Antibody substitutions against the toxin RelE

The target is RelE, an addiction module toxin from the Parcubacteria group, possibly represented here by a single domain. The antibody Fv binds, in the model, to a mostly helical site that combines the target's N-terminal segment, a middle helix and its C-terminal end.

Target sequence: MKIVILFTVHTFLDKLDAPVRSEAYKLLDLLEQYGHSLSMPVAKPIGGGLWELRLTGRPQIRMLYSFCDGFPVVVIALQKQRSALPQSAIELAKRRFSEYCK

Starting antibody: VH: EVQLQQSGPELVQPGASVKISCKTSGYTFTVRDMHWVKQSHGKSLEWIGGIYPGDNQKSYKQSFKDKATLTVDKSSSTAYMELNSLTSEDSAVYYCATISRDYWGQGTLVTVSA VL: DILLTQSPAILSVSPGERVSFSCRASQSISSRLHWFQQRINGSPRLLIEYANKLESGIPSRFSGSGSGTDFTLTINSVESEDIADYYCQQTLELTMTFGSGTKLEIK

The two are predicted to dock like this:
Amino acid sequence: MKIVILFTVHTFLDKLDAPVRSEAYKLLDLLEQYGHSLSMPVAKPIGGGLWELRLTGRPQIRMLYSFCDGFPVVVIALQKQRSALPQSAIELAKRRFSEYCK
Amino acid sequence: EVQLQQSGPELVQPGASVKISCKTSGYTFTVRDMHWVKQSHGKSLEWIGGIYPGDNQKSYKQSFKDKATLTVDKSSSTAYMELNSLTSEDSAVYYCATISRDYWGQGTLVTVSA
Amino acid sequence: DILLTQSPAILSVSPGERVSFSCRASQSISSRLHWFQQRINGSPRLLIEYANKLESGIPSRFSGSGSGTDFTLTINSVESEDIADYYCQQTLELTMTFGSGTKLEIK
Repeated sequence: MKIVILFTVHTFLDKLDAPVRSEAYKLLDLLEQYGHSLSMPVAKPIGGGLWELRLTGRPQIRMLYSFCDGFPVVVIALQKQRSALPQSAIELAKRRFSEYCK
Repeated sequence: EVQLQQSGPELVQPGASVKISCKTSGYTFTVRDMHWVKQSHGKSLEWIGGIYPGDNQKSYKQSFKDKATLTVDKSSSTAYMELNSLTSEDSAVYYCATISRDYWGQGTLVTVSA
Repeated sequence: DILLTQSPAILSVSPGERVSFSCRASQSISSRLHWFQQRINGSPRLLIEYANKLESGIPSRFSGSGSGTDFTLTINSVESEDIADYYCQQTLELTMTFGSGTKLEIK
């Protein structure tokens, strides 16, 4: 299926060590293949139509996405520092998505 | 209607700099990446770099890191590319294009005279 | 960088014929391969995204296929307006790359 990955996500991933970057892109491949069918442990809904892709291990990477016209749009990538996502990252993701998918 | 309107052709001397503009309309400027592409005579398309206006994050192809500088002006919804230290190898048509490459500017011809 | 090899460099066909354009990647790029048309004095025009997704407003005679390393653009019945250069592009990685192009000529 179609997948849109914002440039800011690509630039974040490009800074990761090669093995970690490869695993993150494999998660994006799964999202491209499964879309809405992707679920735990790989994908978790976080409310308001927003989802997170979950790279477990060290470092823990999260990529936030939502669906526009049936295709996923990935708007933020971050390294998880605590057990919960920062509320500021969630709000930024919602804002970016709403501006993208008008 | 989405439009990307580029500045006009440039005839410049070797060693000079040129700044190409790409004025956008018809979409939210800060949410979509802007990419720049070089097309030399003889047709190769070459990605120069991209910029995300929302946070000003940018990246360049390695061969262009010392050649090109990408900037944006959010208030005018305009992206810019500056090319420095021009040589004849920089003579080309330069395009701006959106993240999905579904919208392209009309191109800007840069000619570096000997 | 991921190399995209397009072949042949020139296709010369008669109106109404089926024509296919080849693009091969130096490594697997999944389905993140896109096709562009560029008419003389024109900007590139997106035809196909993600190997096989036809862009809105593009005639149905255009189609794309492939995944991994081998990709094909097909025009089922060539028309005179299809005279152009055709490029493939990959977007697997941050550094995007284009193929060298295939020129379509109509006899």

Nothing here is measured in a laboratory: structures and binding effects alike are computational predictions. H: marks the heavy chain and L: the light chain, each numbered sequentially, and residues without a prefix belong to the target. Each mutant is made from, and compared with, the best design so far, called the incumbent.

What does L:L94F do in CDR-L3? It is expected to hurt binding. L:Leu94 rests against Phe7, His10, Thr11 and Asp14, whereas the mutant cannot be placed reliably on the target. Phenylalanine is also hydrophobic, so its larger, rigid ring is the likely problem.

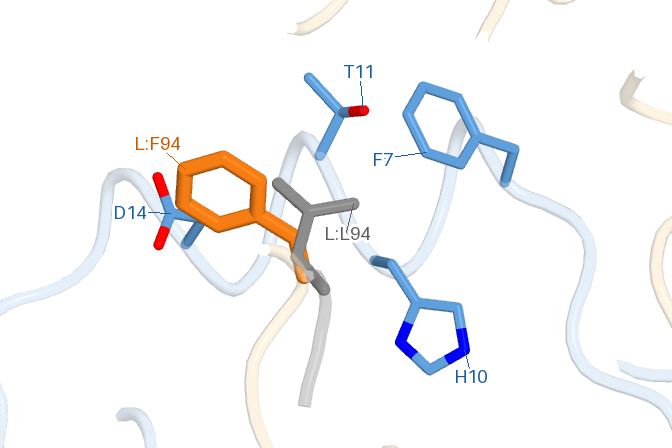
L:L94F beside Phe7, His10, Thr11 and Asp14, with the old side chain gray, the new one orange and target residues blue. Throughout, dashed lines are the polar contacts of just the one model drawn; the description keeps to bonds found in a majority of the models.

How does H:G50L fare in CDR-H2? This substitution is expected to hurt. H:Gly50 only grazes Phe7, and with leucine the binding geometry becomes uncertain. Glycine may leave room that the target's ring or neighboring antibody side chains need.

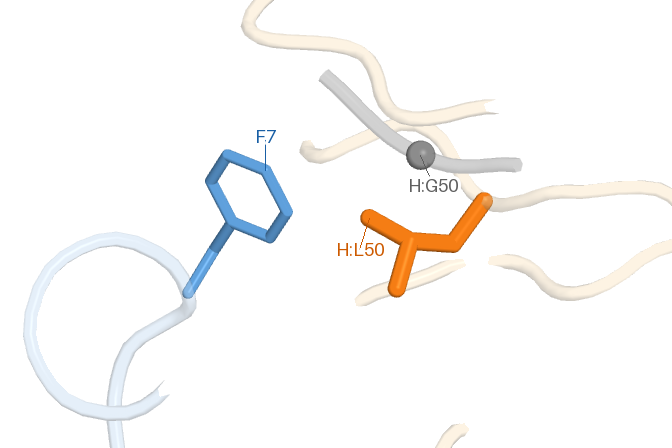
H:G50L near Phe7.

What follows from L:S30Y in CDR-L1? The expectation is that it hurts. L:Ser30 sits just within reach of Asp29 and Glu32, and the tyrosine mutant yields no dependable complex. Crowding is possible, but such faint contacts do not establish a cause.

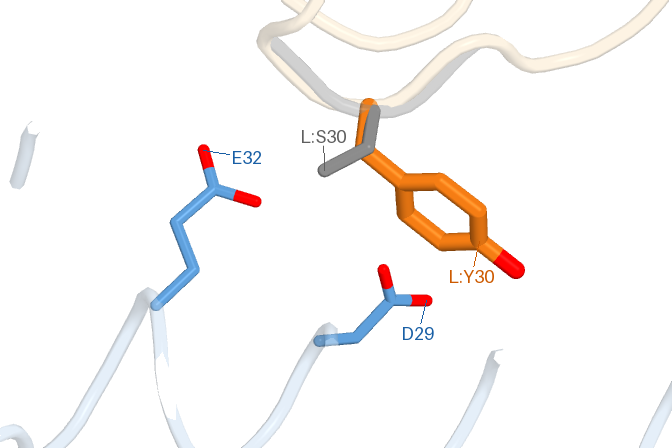
L:S30Y, overlaid on the earlier pose, near Asp29 and Glu32.

What happens with L:R32E, also in CDR-L1? Reversing the charge is expected to hurt. L:Arg32 forms salt bridges with Asp29 and Glu32, and the mutant has no convincing placement. Glutamate presumably gives up that attraction and brings negative charge to an already acidic patch.

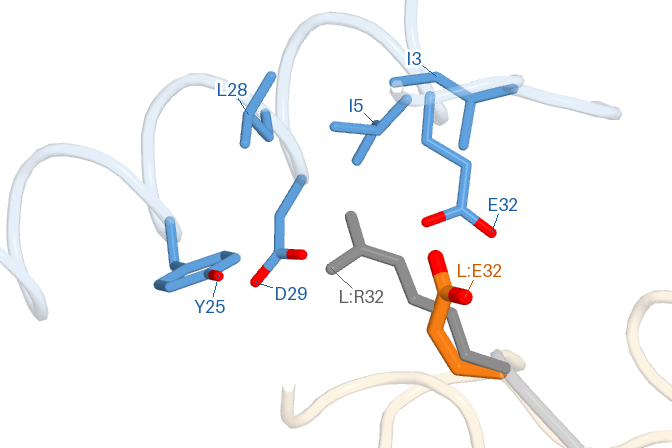
L:R32E, overlaid on the earlier pose, with Ile3, Leu28, Asp29 and Glu32.

What is the effect of H:S100E in CDR-H3? It is expected to help. H:Ser100 has no consistent contact with the target, but glutamate forms a salt bridge with Lys2, lies against Val4 and hydrogen-bonds to Tyr100. The longer side chain seems to span a gap that serine cannot. This mutant becomes the incumbent.

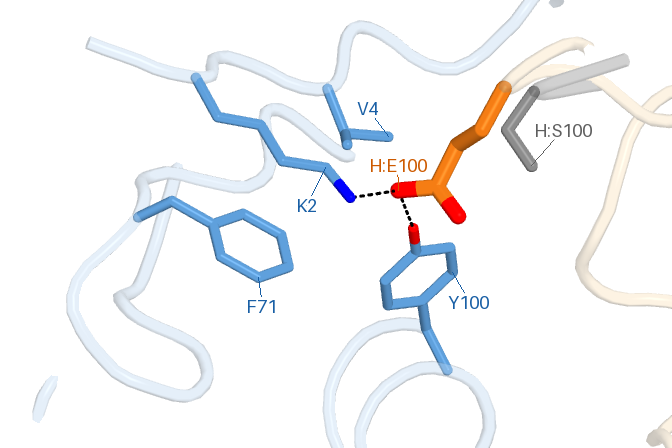
H:S100E with Lys2, Val4 and Tyr100.

How does L:L94F behave alongside H:Glu100? Here it is expected to hurt badly. Leucine contacts Phe7, His10 and Asp14 in the incumbent, and phenylalanine again leaves the complex poorly defined. The same direction in both backgrounds suggests that this surface suits leucine's shape.

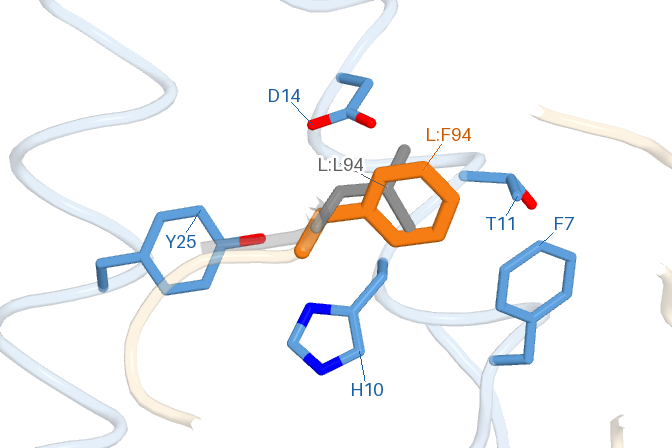
L:L94F with Phe7, His10, Thr11, Asp14 and Tyr25.

What comes of H:K58Y in CDR-H2? Predicted binding stays about level, so the incumbent remains. Lysine brushes Phe7, and tyrosine merely brushes Phe7 and Thr11, as might be expected of a peripheral position. The salt bridge between H:Glu100 and Lys2 also disappears, hinting that it is dispensable.

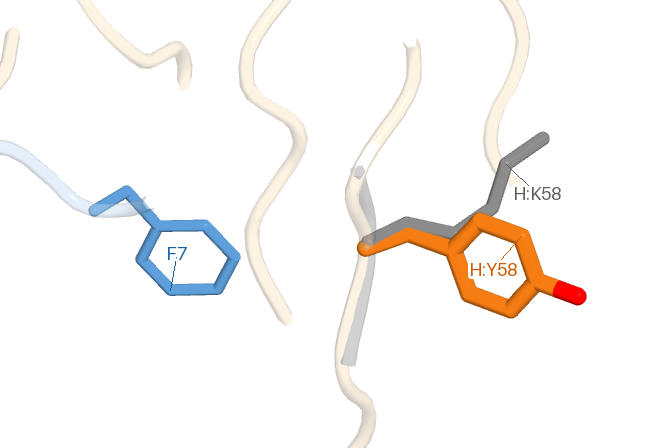
H:K58Y near Phe7.

Where does L:R32G lead? It is expected to hurt severely. In the incumbent, arginine pairs with Asp29 and Glu32 and hydrogen-bonds to the backbone of Leu28; with glycine, no trustworthy arrangement emerges. Since glycine adds no repelling charge, losing arginine's own interactions appears to be damaging enough.

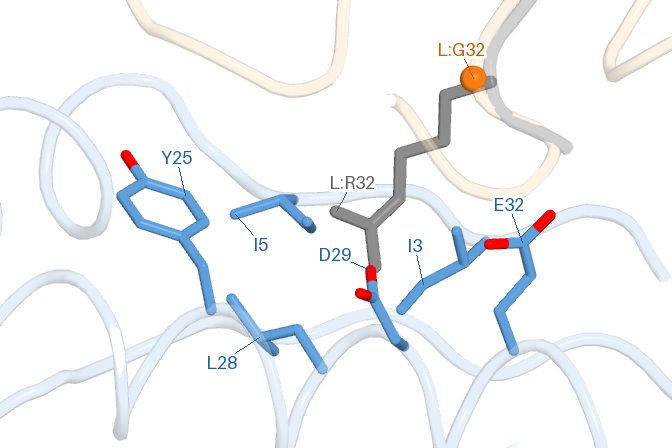
L:R32G, overlaid on the earlier pose, with Ile3, Leu28, Asp29 and Glu32.

What about H:Q57W in CDR-H2? The indole is expected to hurt a great deal. In this incumbent, glutamine lightly touches Phe7, Thr8, Thr11 and Lys15, while the tryptophan mutant finds no settled position. A slim, flexible side chain probably fits along this helix where a broad ring system cannot.

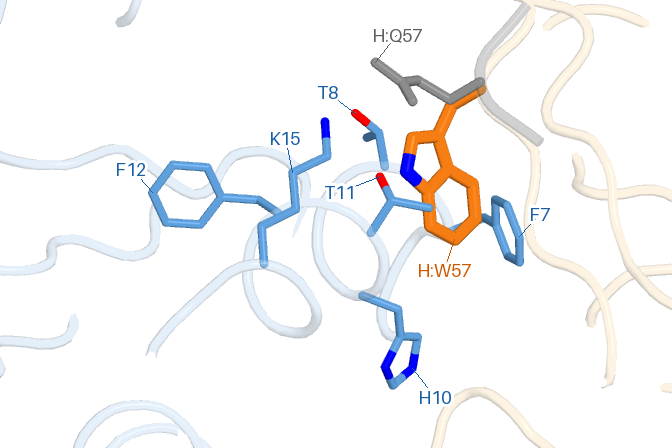
H:Q57W, overlaid on the earlier pose, with Phe7, Thr8, Thr11 and Lys15.

How does L:L92Y change things in CDR-L3? It is expected to help greatly. Leucine hardly reaches His10, Tyr25 and Asp29, whereas tyrosine presses against Tyr25 and Asp29 and hydrogen-bonds to the latter. A ring tipped with a hydroxyl plausibly suits this mixed aromatic and acidic surface.

Elsewhere, H:Arg32 gains a hydrogen bond to the Tyr100 backbone, H:Tyr52 gains one to Arg96, and H:Trp47 meets Phe7, while H:Glu100 loses its salt bridge with Lys2. The mutant takes over as the incumbent.

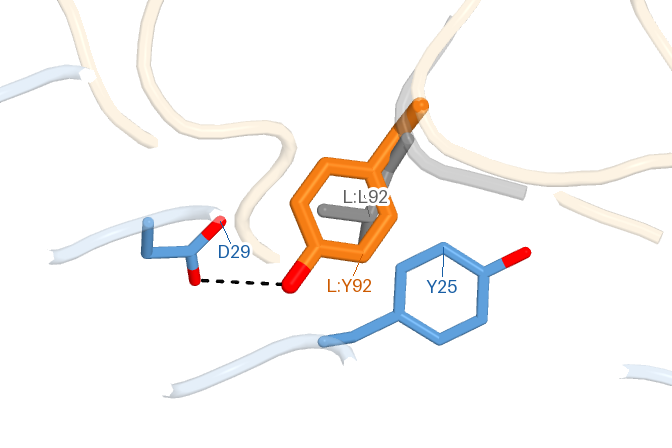
L:L92Y with Tyr25 and Asp29.

What does H:G50W do? Tryptophan is expected to hurt considerably. Glycine's slight contact with Phe7 gives way to a complex that cannot be modelled with confidence. Together with the leucine mutant, this suggests there is little space for bulk here.

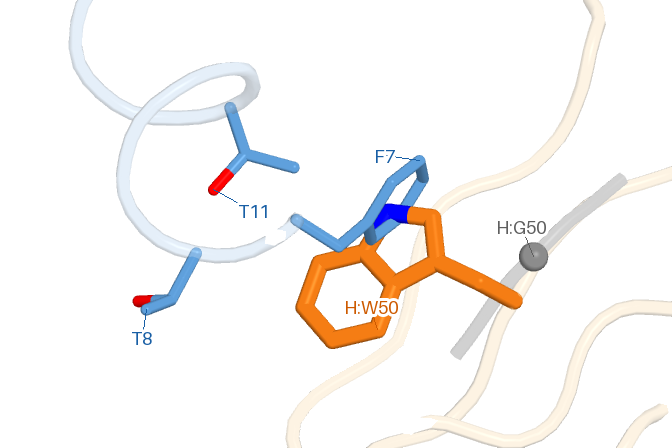
H:G50W, overlaid on the earlier pose, with Phe7, Thr8 and Thr11.

What results from H:V31D in CDR-H1? This one is expected to help. Valine lies against Glu99 and Tyr100; aspartate keeps the Glu99 contact and forms a salt bridge with Lys102, despite the like charge of Glu99 close by. A polar side chain may suit this charged corner better than valine.

The surroundings shift too. Hydrogen bonds appear from H:Arg32 to the Glu99 backbone, from H:Tyr52 to Glu99 and from H:Ser59 to Thr11. H:Asp33 loses its bond to the Phe7 backbone, H:Trp47 leaves Phe7, and H:Tyr52 leaves Leu6. The substitution is carried forward in the new incumbent.

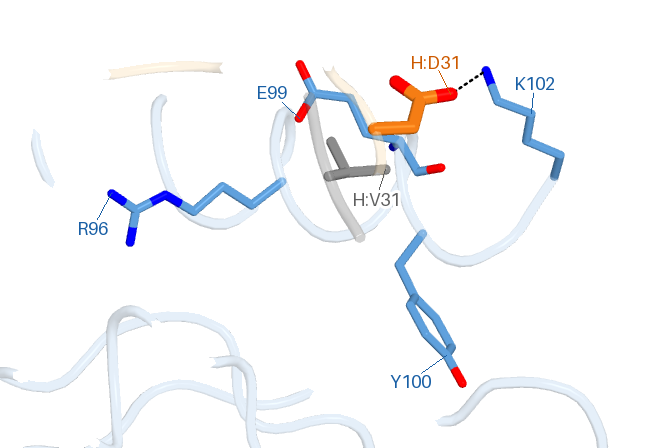
H:V31D with Arg96, Glu99, Tyr100 and Lys102.

And H:D31H, at the same position? It is expected to make little difference, and aspartate stays. Histidine still touches Glu99 but has neither the Lys102 salt bridge nor the like-charge conflict. Those changes may cancel, or polarity may matter more here than a particular ion pair.

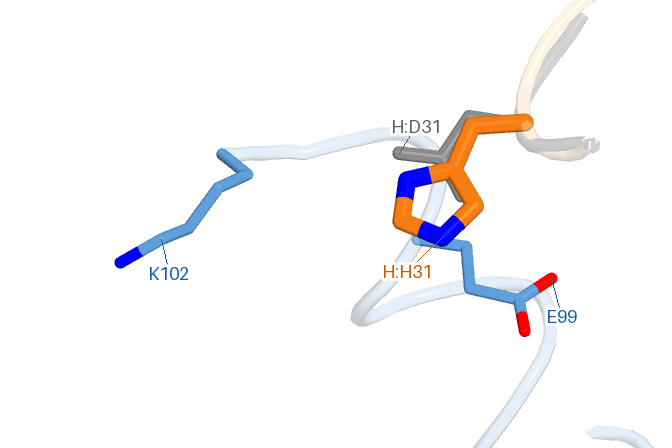
H:D31H with Glu99 and Lys102.

How does H:E100M compare? No real change in binding is expected, so glutamate is retained. By now H:Glu100 only skims Ile5; methionine settles against Val4, and the H:Ser59 bond to Thr11 is lost. Negative charge seems unnecessary in this background, and the earlier gain over serine may owe more to length.

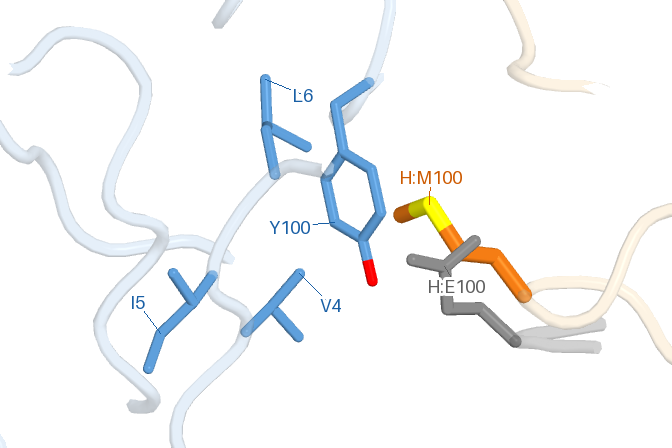
H:E100M with Val4, Ile5, Leu6 and Tyr100.

What is the outcome of H:R32H in CDR-H1? Binding is predicted to be much the same, leaving the incumbent in place. Arginine hydrogen-bonds to the backbones of Glu99 and Tyr100 and leans on Tyr100, while histidine scarcely touches Glu99. The contacts do not explain why that loss costs so little.

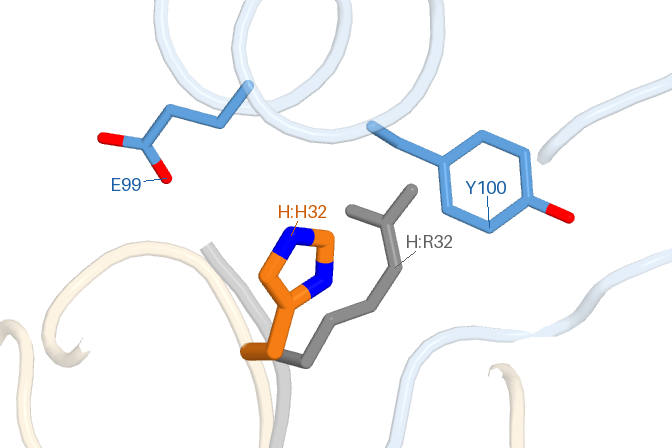
H:R32H with Glu99 and Tyr100.

What does H:D33S bring to CDR-H1? It is expected neither to help nor to hurt, and is not kept. Aspartate and serine both lie against Phe7, and a hydrogen bond to Thr11 passes from H:Ser59 to H:Gln57. The contact with Phe7 apparently needs no charge.

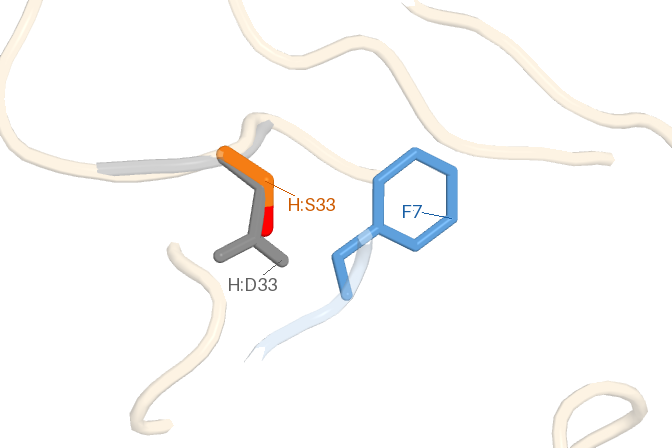
H:D33S next to Phe7.

The best design overall combines H:V31D, H:S100E and L:L92Y. It is predicted to bind far better than the starting antibody, with a confidently modelled interface.

Final antibody: VH: EVQLQQSGPELVQPGASVKISCKTSGYTFTDRDMHWVKQSHGKSLEWIGGIYPGDNQKSYKQSFKDKATLTVDKSSSTAYMELNSLTSEDSAVYYCATIERDYWGQGTLVTVSA VL: DILLTQSPAILSVSPGERVSFSCRASQSISSRLHWFQQRINGSPRLLIEYANKLESGIPSRFSGSGSGTDFTLTINSVESEDIADYYCQQTYELTMTFGSGTKLEIK

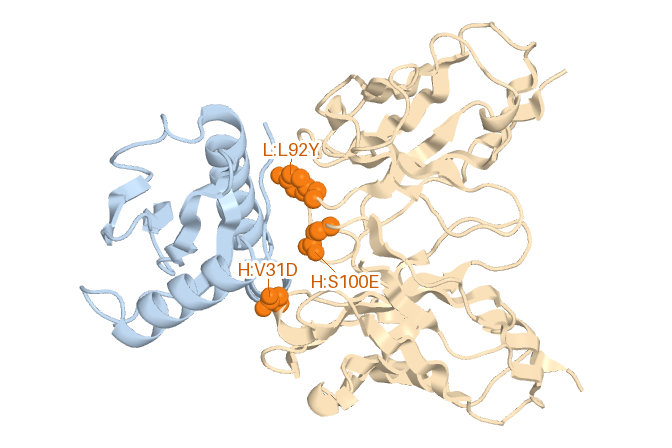
The final complex, with the target pale blue, the antibody pale orange and side chains that differ from the start as orange spheres.

For this target, the predictions favor a light chain that meets the acidic helix with arginine at L:32, pairing with Asp29 and Glu32, and tyrosine at L:92, covering Tyr25 and bonding to Asp29. Around Phe7 and its helix, they favor leucine at L:94, glycine at H:50 and glutamine at H:57. L:Glu49 and L:Tyr50 engage the target's N-terminus, and H:Asp55 pairs with Arg96, though these positions are untested.

Toward the target's C-terminus there is more freedom: a polar aspartate or histidine suits H:31, and a long glutamate or methionine suits H:100. Histidine at H:32, serine at H:33 and tyrosine at H:58 are tolerated without expected gain. The predictions argue against removing or reversing the charge of L:Arg32, adding bulk at H:50, and placing large aromatic rings at H:57, L:30 or L:94.